A nanobody against an archaeal iron-molybdenum cofactor biosynthesis domain

The starting design is a 123-residue nanobody that lies against its target using both its CDR loops and its framework. The target is a dinitrogenase iron-molybdenum cofactor biosynthesis domain-containing protein from Thermoplasmata. None of these binders has been made or assayed, and all structures and binding effects are computed.

Target sequence: MKVCIPCESPGGPDAAIATPFEETGVLDYYDVHPDGMFEHTSQMRNCGEATCSDPVDAIVGRKVEVVIVTSLSPSSLMRFHNEGVKVLVTDNPSVRATLDLLASGKLQELTMDRFAELGNNKR

Starting nanobody: QVQLVESGGGLVQAGGSLRLSCAASGFTFSDLDFGWYRQAPGKEREFVAAISGRGDSTYYADSVKGRFTISRDNAKNTVYLQMNSLKPEDTAVYYCAVDERDYWRAGGFFDYWGQGTQVTVSS

This is the structural model for those sequences.
């Protein structure tokens, strides 16, 4: 299973997951195998000195199956879903803790229906 | 003050059509994502359709694909939902929602919601 975890520099399991997703500086890519083993396959630095690349375009271009975020705009979610990319949500900012939650099947999928649930929090 | 006002609901026979409008005021319209949601009595609010700020991306719930079309007119600060081939299961209160791009907001992505407009589809 091909997974992307957008995170803060320098990336890797000890990094924090990017917040907000749309301004992520580092894209870490993993292969997660059926036996539960995973390997960090590549990394892309997404933000330069003064500007960031569009992370959705970068992730879609890598043909990942899953991206893991803390939060995501409706525009970004629409674009991932239109490209067949599943989005999982973590409430833990640690990449390492999030990988453990992924392995135990505890990450929930983010869908447009979840925006109705989450949007009510402002009222 | 941000306001969203839905209109165009009503009673219609199955197979008929309605066009809903969502008039927005109190903010700059042209870069914001909008969605339509609906809630039938005794059910949770569910996603119907979304449109990106530039109108170049749309996304639909499977239950409405091919029958409903979301669109926007930035000159009129209005989002539309054209509903064709209506079925009794489309009966609900329809809500318009907008994301003001609060990148650091936890939880939901749609910040503001309208009061809703009733759509009733009879057999």
């Amino acid at each position: 299973m091909k997974v992307c975890i957008p995170c803060e520099s320098p990336g890797g399991p000890d990094a924090a997951i990017a917040t907000p997703f749309e301004e992520t500086g580092v894209l870490d890519y993993y292969d997660v195998h059926p036996d539960g083993m995973f390997e960090h396959t590549s990394q892309m630095r997404n933000c330069g000195e003064a500007t960031c690349s569009d992370p959705v375009d970068a992730i879609v271009g890598r043909k990942v199956e899953v991206v893991i975020v803390t939060s995501l705009s409706p525009s970004s979610l629409m674009r991932f879903h239109n490209e067949g990319v599943k989005v999982l949500v973590t409430d833990n900012p640690s990449v390492r803790a999030t990988l453990d939650l992924l392995a135990s099947g505890k990450l929930q999928e983010l869908t447009m229906d979840r925006f109705a649930e989450l949007g009510n929090n402002k009222r | 003050q941000v306001q969203l006002v839905e209109s165009g609901g009503g009673l219609v026979q199955a197979g008929g059509s309605l066009r809903l409008s969502c008039a927005a005021s109190g903010f700059t319209f042209s870069d914001l994502d909008f969605g339509w949601y609906r809630q039938a009595p005794g059910k949770e609010r569910e996603f119907v359709a979304a449109i990106s700020g530039r109108g170049d991306s749309t996304y639909y719930a499977d239950s409405v694909k091919g029958r409903f079309t979301i669109s926007r007119d930035n000159a009129k600060n209005t989002v539309y939902l054209q509903m064709n081939s209506l079925k009794p299961e489309d009966t609900a209160v329809y809500y318009c929602a907008v994301d003001e791009r609060d990148y650091w907001r936890a939880g939901g992505f749609f910040d503001y919601w309208g009061q809703g407009t009733q759509v009733t589809v009879s057999s």

Numbering runs sequentially along each chain, not by an antibody scheme. The binder's Asp33, Ala50 and Tyr59 meet the target helix bearing Pro74, Ser75, Met78 and His81. Framework residues Tyr37, Phe47 and Trp113 rest on the target loop around Met112 and Ala116, while Tyr103 of CDR3 reaches target Pro20 and Glu22. Each mutant is compared with its parent, the best design up to that point.

What do D33L, T58A, R101Y and G108K do together? The mutant is predicted to bind more weakly. It has no reliable pose, so its contacts are unknown. Leucine cannot make the side-chain hydrogen bonds that Asp33 offers target Ser75, but any of the four mutations could be responsible.

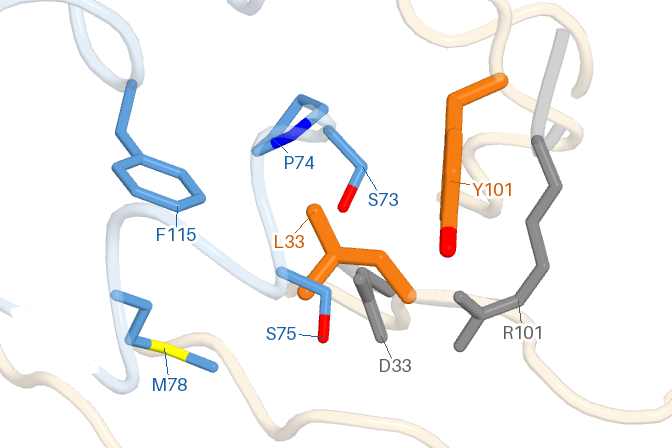
D33L and R101Y near target Pro74, Ser75 and Met78, with old side chains gray, new ones orange and target residues blue. Only one of the repeated predictions is pictured each time, with dashes for its possible hydrogen bonds; the text goes by what most predictions agree on, which may be fewer bonds.

What happens with R105G alone? It is predicted to strengthen binding greatly, and becomes the parent. Arg105 in CDR3 only grazes target Lys122, whereas the glycine lies lightly against target Thr70, Ser71, Val89, Leu110 and Phe115 in a shifted pose. Asp33 lets go of target Ser75, and the binder's Ser52 and Ser57 engage it instead. Removing a long, charged side chain probably lets the loop settle into a tight, partly hydrophobic space.

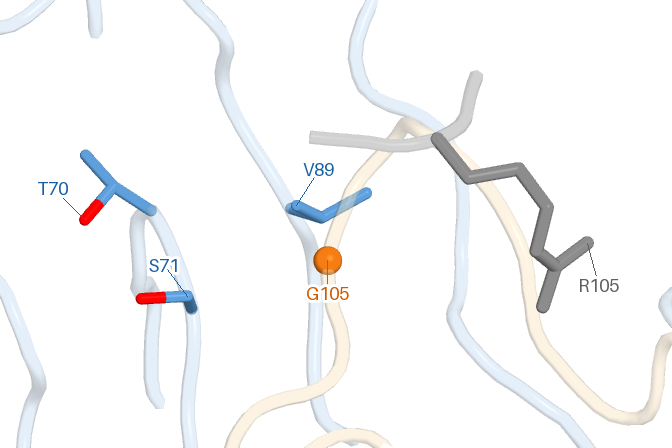
R105G beside target Thr70, Ser71 and Val89, with the old binder laid onto the new pose.

How does the set D33N, T58N, D102R and G107R fare? This mutant is predicted to bind more tightly, and all four mutations are kept. Positions 33, 58 and 102 hold their contacts, including the backbone hydrogen bond from 58 to target Asn82, and Arg107 just reaches target Arg114. The gains appear elsewhere: binder Arg45, Phe109 and Phe110 now pack against target Phe115, Leu77 and Met112, respectively. Better seating may explain the result, though no one mutation can be credited.

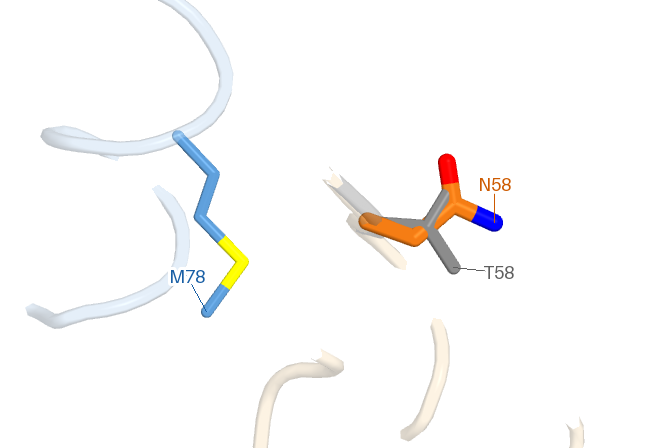
T58N near target Met78.

What about N33S, Y59F, R107Y and Y112F? They are predicted to weaken binding greatly. Ser33 adds a contact with target Ser75, but Phe59 in CDR2 loses the tyrosine's packing on target His81 and Asn82. The pose moves, and framework Tyr37 trades its hydrogen bond to the backbone of target Met112 for one to Phe115. This new seating seems to suit the target less well.

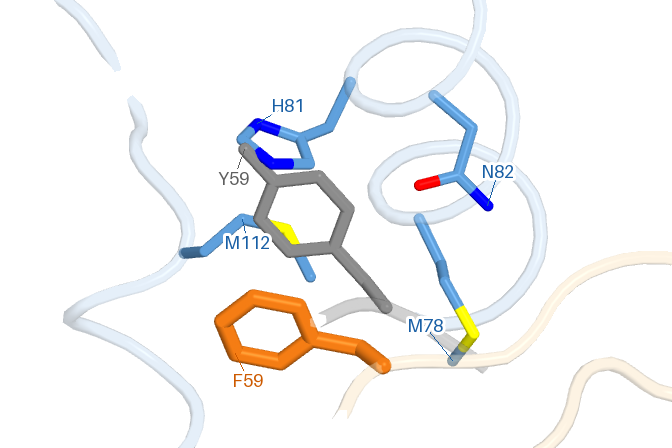
Y59F with target Met78, His81, Asn82 and Met112.

What does Y103R do by itself? The mutant is predicted to bind far more weakly, and cannot be placed with confidence. In the parent, Tyr103 lies across target Pro20, Glu22, Leu72 and Ser73. Arginine might seem a good partner for the glutamate, but this patch apparently prefers a flat ring to a flexible, charged chain.

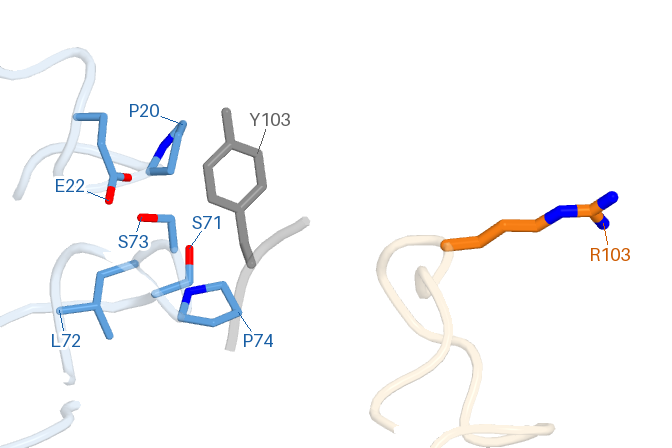
Y103R laid onto the parent's pose, near target Pro20, Glu22, Leu72 and Ser73.

What follows from D56I, S57P, R107K and D111T? Binding is predicted to be much weaker, with no dependable pose. The parent's Asp56 and Ser57 both hydrogen-bond to target Ser75. Neither isoleucine nor proline has a side chain that can do so, and proline may also distort CDR2. The two CDR3 mutations replace only faint contacts, but cannot be ruled out.

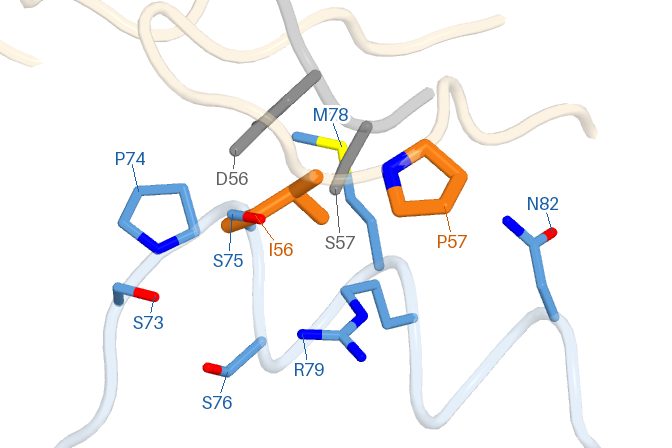
S57P and D56I laid onto the parent's pose, near target Ser75, Met78 and Arg79.

How do N33D, D56G, R102T and G105D affect the design? The mutant is predicted to bind much more weakly. Asp33 regains a hydrogen bond to the backbone of target Ser75, while Gly56 loses its predecessor's bond to that serine. Asp105 gives up the glycine's backbone bond to target Arg114 and sits by target Thr70, Ser71 and Leu110. A charge in that confined spot is a plausible cost.

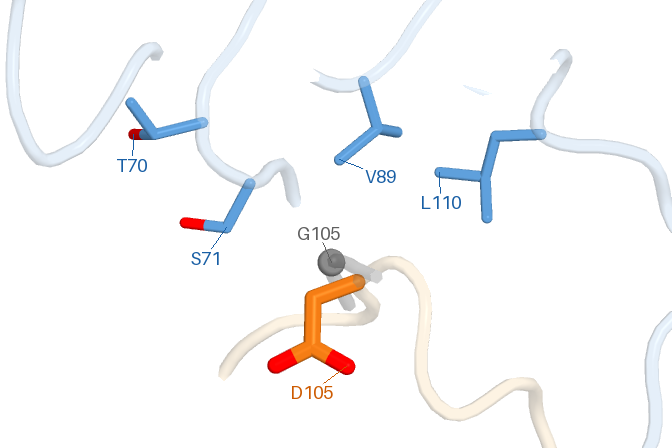
G105D beside target Thr70, Ser71, Val89 and Leu110.

What comes of G55D, D56G, S57T and D99S? They are predicted to strengthen binding, and all four pass into the new parent. Asp55 takes over the hydrogen bond to target Ser75 from position 56, which may be why D56G is tolerated here. Thr57 keeps the serine's bond to Ser75 and its packing on target Met78, and position 99 makes no lasting contact either way. Binder Tyr37 and Arg45 leave target Phe115, the first to pack on target Met112 and Ala116, the second to form a salt bridge with target Glu117.

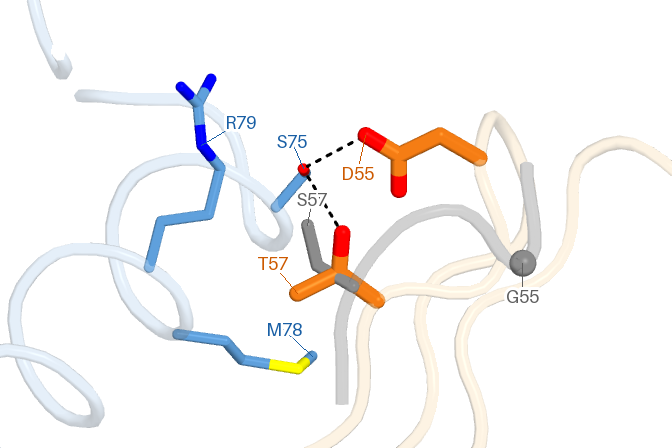
S57T and G55D with target Ser75, Met78 and Arg79.

What is the effect of D55E, Y59F, Y103M and F110N? The mutant is predicted to bind far more weakly. The longer Glu55 touches target Ser75 without hydrogen-bonding to it, and Met103 no longer reaches target Glu22. Asn110 loses the phenylalanine's packing on target Met112 and Ala116, along with its backbone bond to the latter. Phe59 keeps the tyrosine's contacts, so the other three look likelier causes.

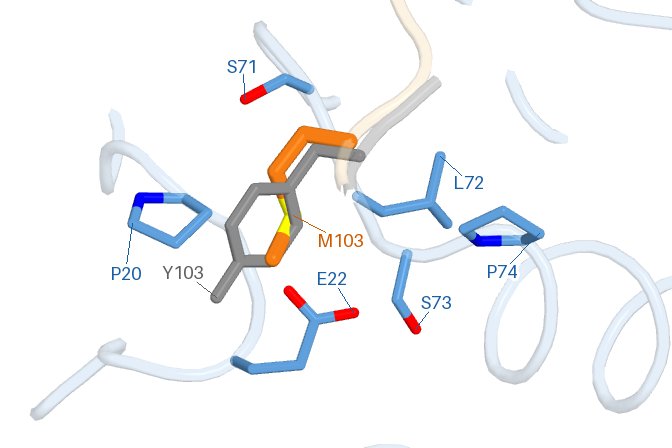
Y103M with target Pro20, Glu22, Leu72 and Ser73.

And Y103R combined with R107D, G108D and D111G? This set is predicted to weaken binding sharply, leaving the pose uncertain. It removes the ring at 103 again and replaces Arg107, whose backbone now bonds to that of target Gly119. Y103R was damaging alone in an earlier parent, so little can be learned about its companions.

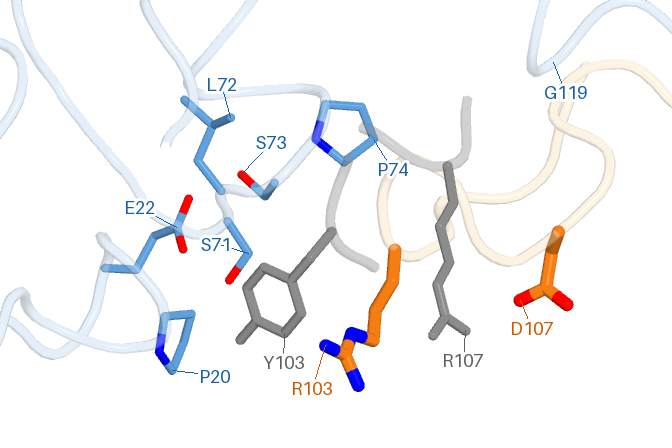
Y103R and R107D near target Pro20, Glu22 and Gly119.

How does CDR3 respond to R101W, Y103N, W104V and G108L? The mutant is predicted to bind much more weakly. The parent's Trp104 packs on target Pro74, Leu77, Met78 and Met112 and pairs its backbone with target Leu72, whereas valine meets only target Pro20. Asn103 loses steady contact, and Trp101 misses the arginine's partner, target Leu118. Leu108 finds target Ser71 and Leu110 in the altered pose, apparently too little to replace two aromatic anchors.

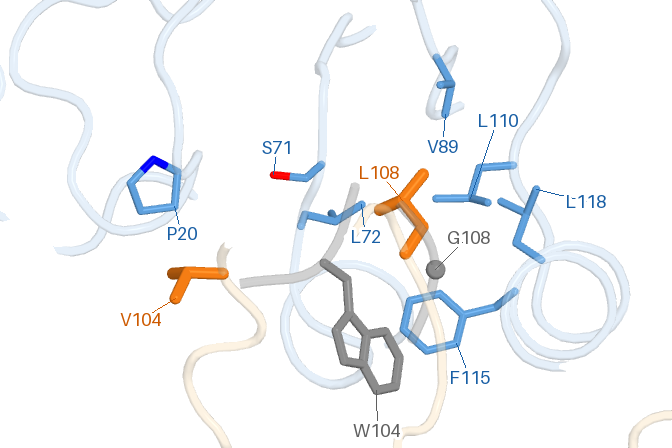
W104V and G108L near target Pro20, Ser71, Leu72 and Leu110, with the old binder laid onto the new pose.

What do Y59N, R102G, G108T and F109L bring? They are predicted to weaken binding greatly. Phe109 normally touches target Leu77, Leu110, Thr111, Met112 and Phe115, but Leu109 holds no steady contact, and neither does Asn59. The nanobody shifts, and Gly102 makes backbone bonds with target Gln43 and Arg45, outside the original site. Losing two rings probably loosens the hold on the hydrophobic surface.

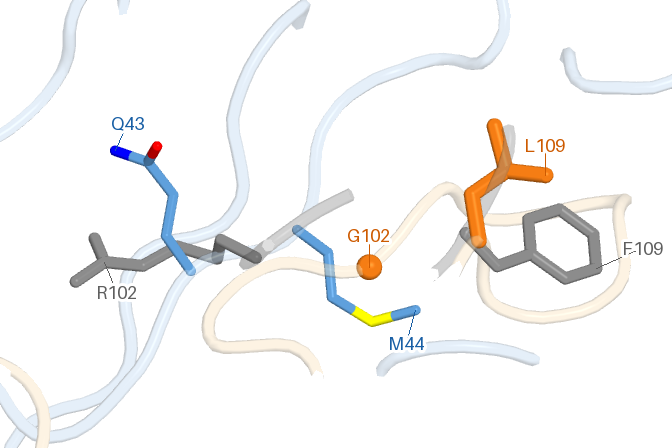
F109L and R102G with target Gln43 and Met44, the old binder laid onto the new pose.

What does the single mutation R107Y do? The mutant is predicted to bind more weakly. The backbone bond to target Gly119 disappears, and the tyrosine merely brushes target Phe115. Binder Arg45 also ends up near the like-charged target Arg123. Since the lost bond belongs to the backbone, the side chain probably acts through the shape of the loop.

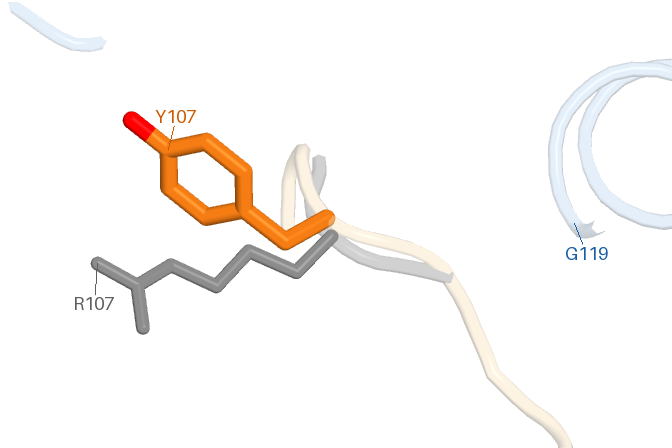
R107Y near target Gly119.

Where do T57A, Y59E, R102K and Y103D lead? Binding is predicted to be far weaker, and no trustworthy pose emerges. Ala57 lacks the hydroxyl that bonds to target Ser75, and two packing tyrosines become acids. Glu59 would presumably be a poor match for target Met78 and Met112, and Asp103 could repel target Glu22.

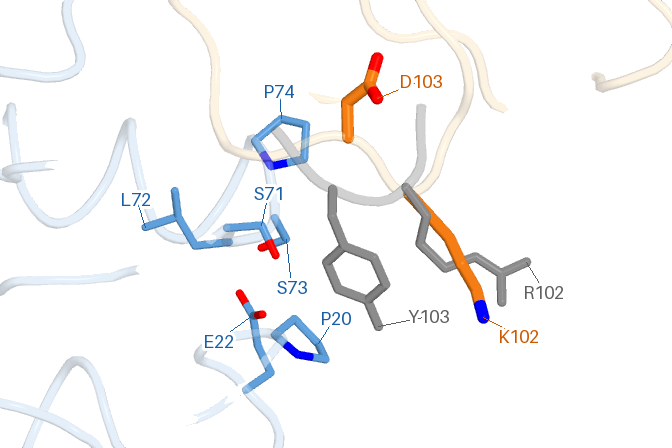
Y103D and R102K laid onto the parent's pose, near target Pro20, Glu22 and Ser73.

How does F110P fare alone? It is predicted to weaken binding greatly. Proline packs on target Phe115 but gives up target Met112 and Ala116, and it has no backbone NH to donate to a hydrogen bond. The backbone pairing with Ala116 goes, as does the salt bridge from binder Arg45 to target Glu117. Both ring and backbone seem to matter here.

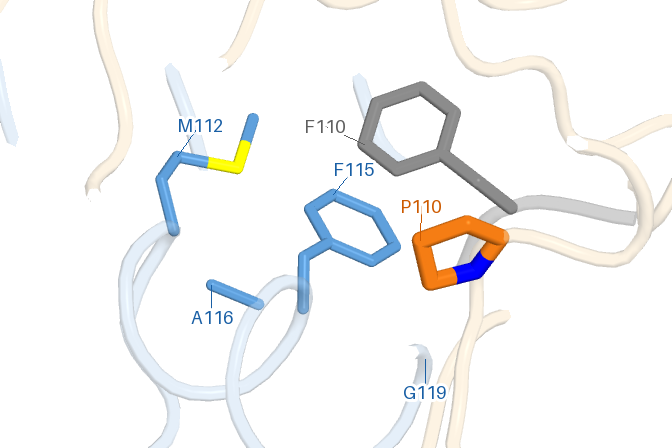
F110P with target Met112, Phe115, Ala116 and Gly119.

What about S52A, Y59F, Y103F and G105T? The mutant is predicted to bind more weakly. Ala52 and Phe59 each add a contact, but Phe103, lacking the hydroxyl, loses target Glu22. Thr105 presses on target Ser71, and binder Phe109 comes away from target Thr111 and Met112. The branched threonine may crowd the loop, though this is not tested separately.

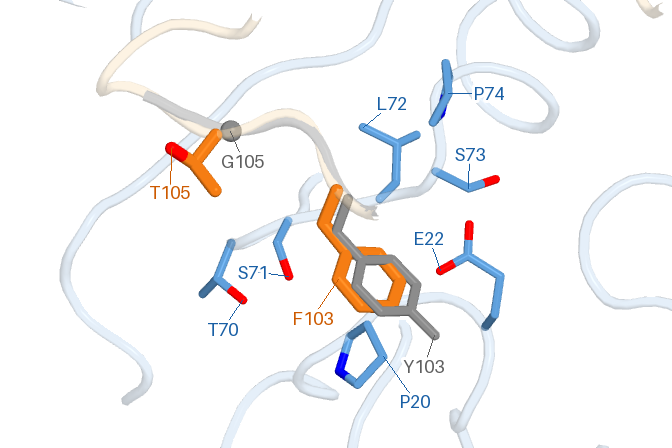
Y103F and G105T with target Pro20, Glu22, Thr70 and Ser71.

What happens with D31N, G56D, N58T and G105S? The mutant is predicted to bind about as tightly as the parent, which is retained. Positions 31 and 56 make no lasting contact, and Thr58 keeps the backbone bond to target Asn82, which needs no particular side chain. Ser105 packs on target Ser71, suggesting there is room for a small, neutral residue.

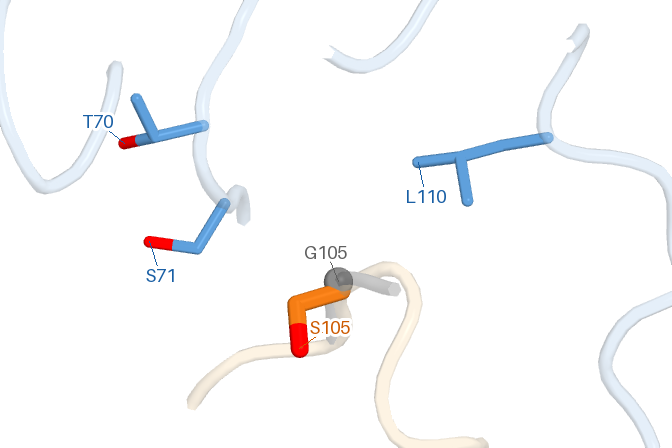
G105S beside target Thr70, Ser71 and Leu110.

What results from D55S, Y59F, G105E and F110M? The mutant is predicted to bind much more weakly. Both Ser55 and Thr57 fail to hydrogen-bond to target Ser75, and Met110 only skims target Met112, losing the hold on Ala116. Phe59 and Glu105 keep the same neighbours as before, although the glutamate brings a charge close to hydrophobic residues. Several losses probably add up.

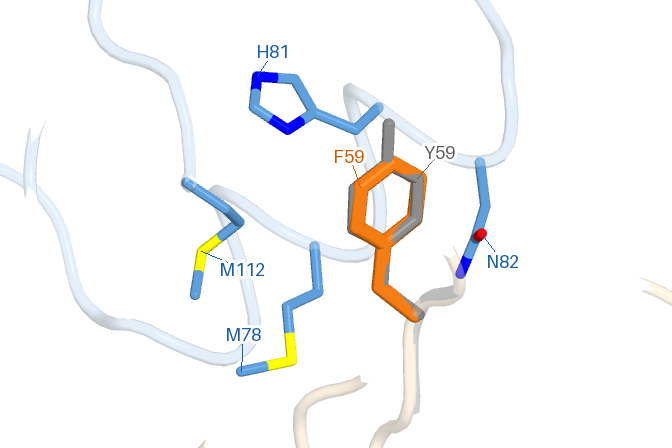
Y59F with target Met78, His81, Asn82 and Met112.

The best design overall carries D33N, G55D, D56G, S57T, T58N, D99S, D102R, R105G and G107R. It is predicted to bind far more tightly than the starting nanobody, with a confidently modelled interface.

Final sequence: QVQLVESGGGLVQAGGSLRLSCAASGFTFSDLNFGWYRQAPGKEREFVAAISGRDGTNYYADSVKGRFTISRDNAKNTVYLQMNSLKPEDTAVYYCAVSERRYWGARGFFDYWGQGTQVTVSS

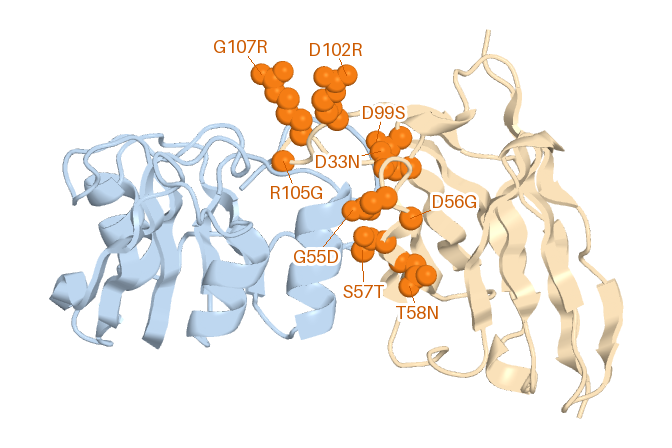
The final complex, with the target pale blue, the binder pale orange and side chains that differ from the start as orange spheres.

The predictions favor an aromatic CDR3 on this target. Binder Tyr103 covers target Pro20 and Glu22, while Trp104, Phe109 and Phe110 cover the hydrophobic surface around target Leu77, Met78, Met112 and Phe115 and add backbone hydrogen bonds. The evidence is most direct at 103 and 110, where mutations were tried alone. Position 105 does best with glycine or perhaps serine, and 107 does better with arginine than tyrosine.

Around that core, the predictions favor short polar side chains, Asp55 and Thr57, facing target Ser75, and a ring at 59 over target Met78 and His81. Tyrosine is the safer ring, since every Y59F mutant is predicted to bind more weakly, though always alongside other mutations. Framework Tyr37, Arg45, Phe47 and Trp113 hold the target loop from Met112 to Glu117. The changes to avoid are bulk or charge at 105, arginine at 103, proline at 110, and small or polar replacements for the aromatic anchors.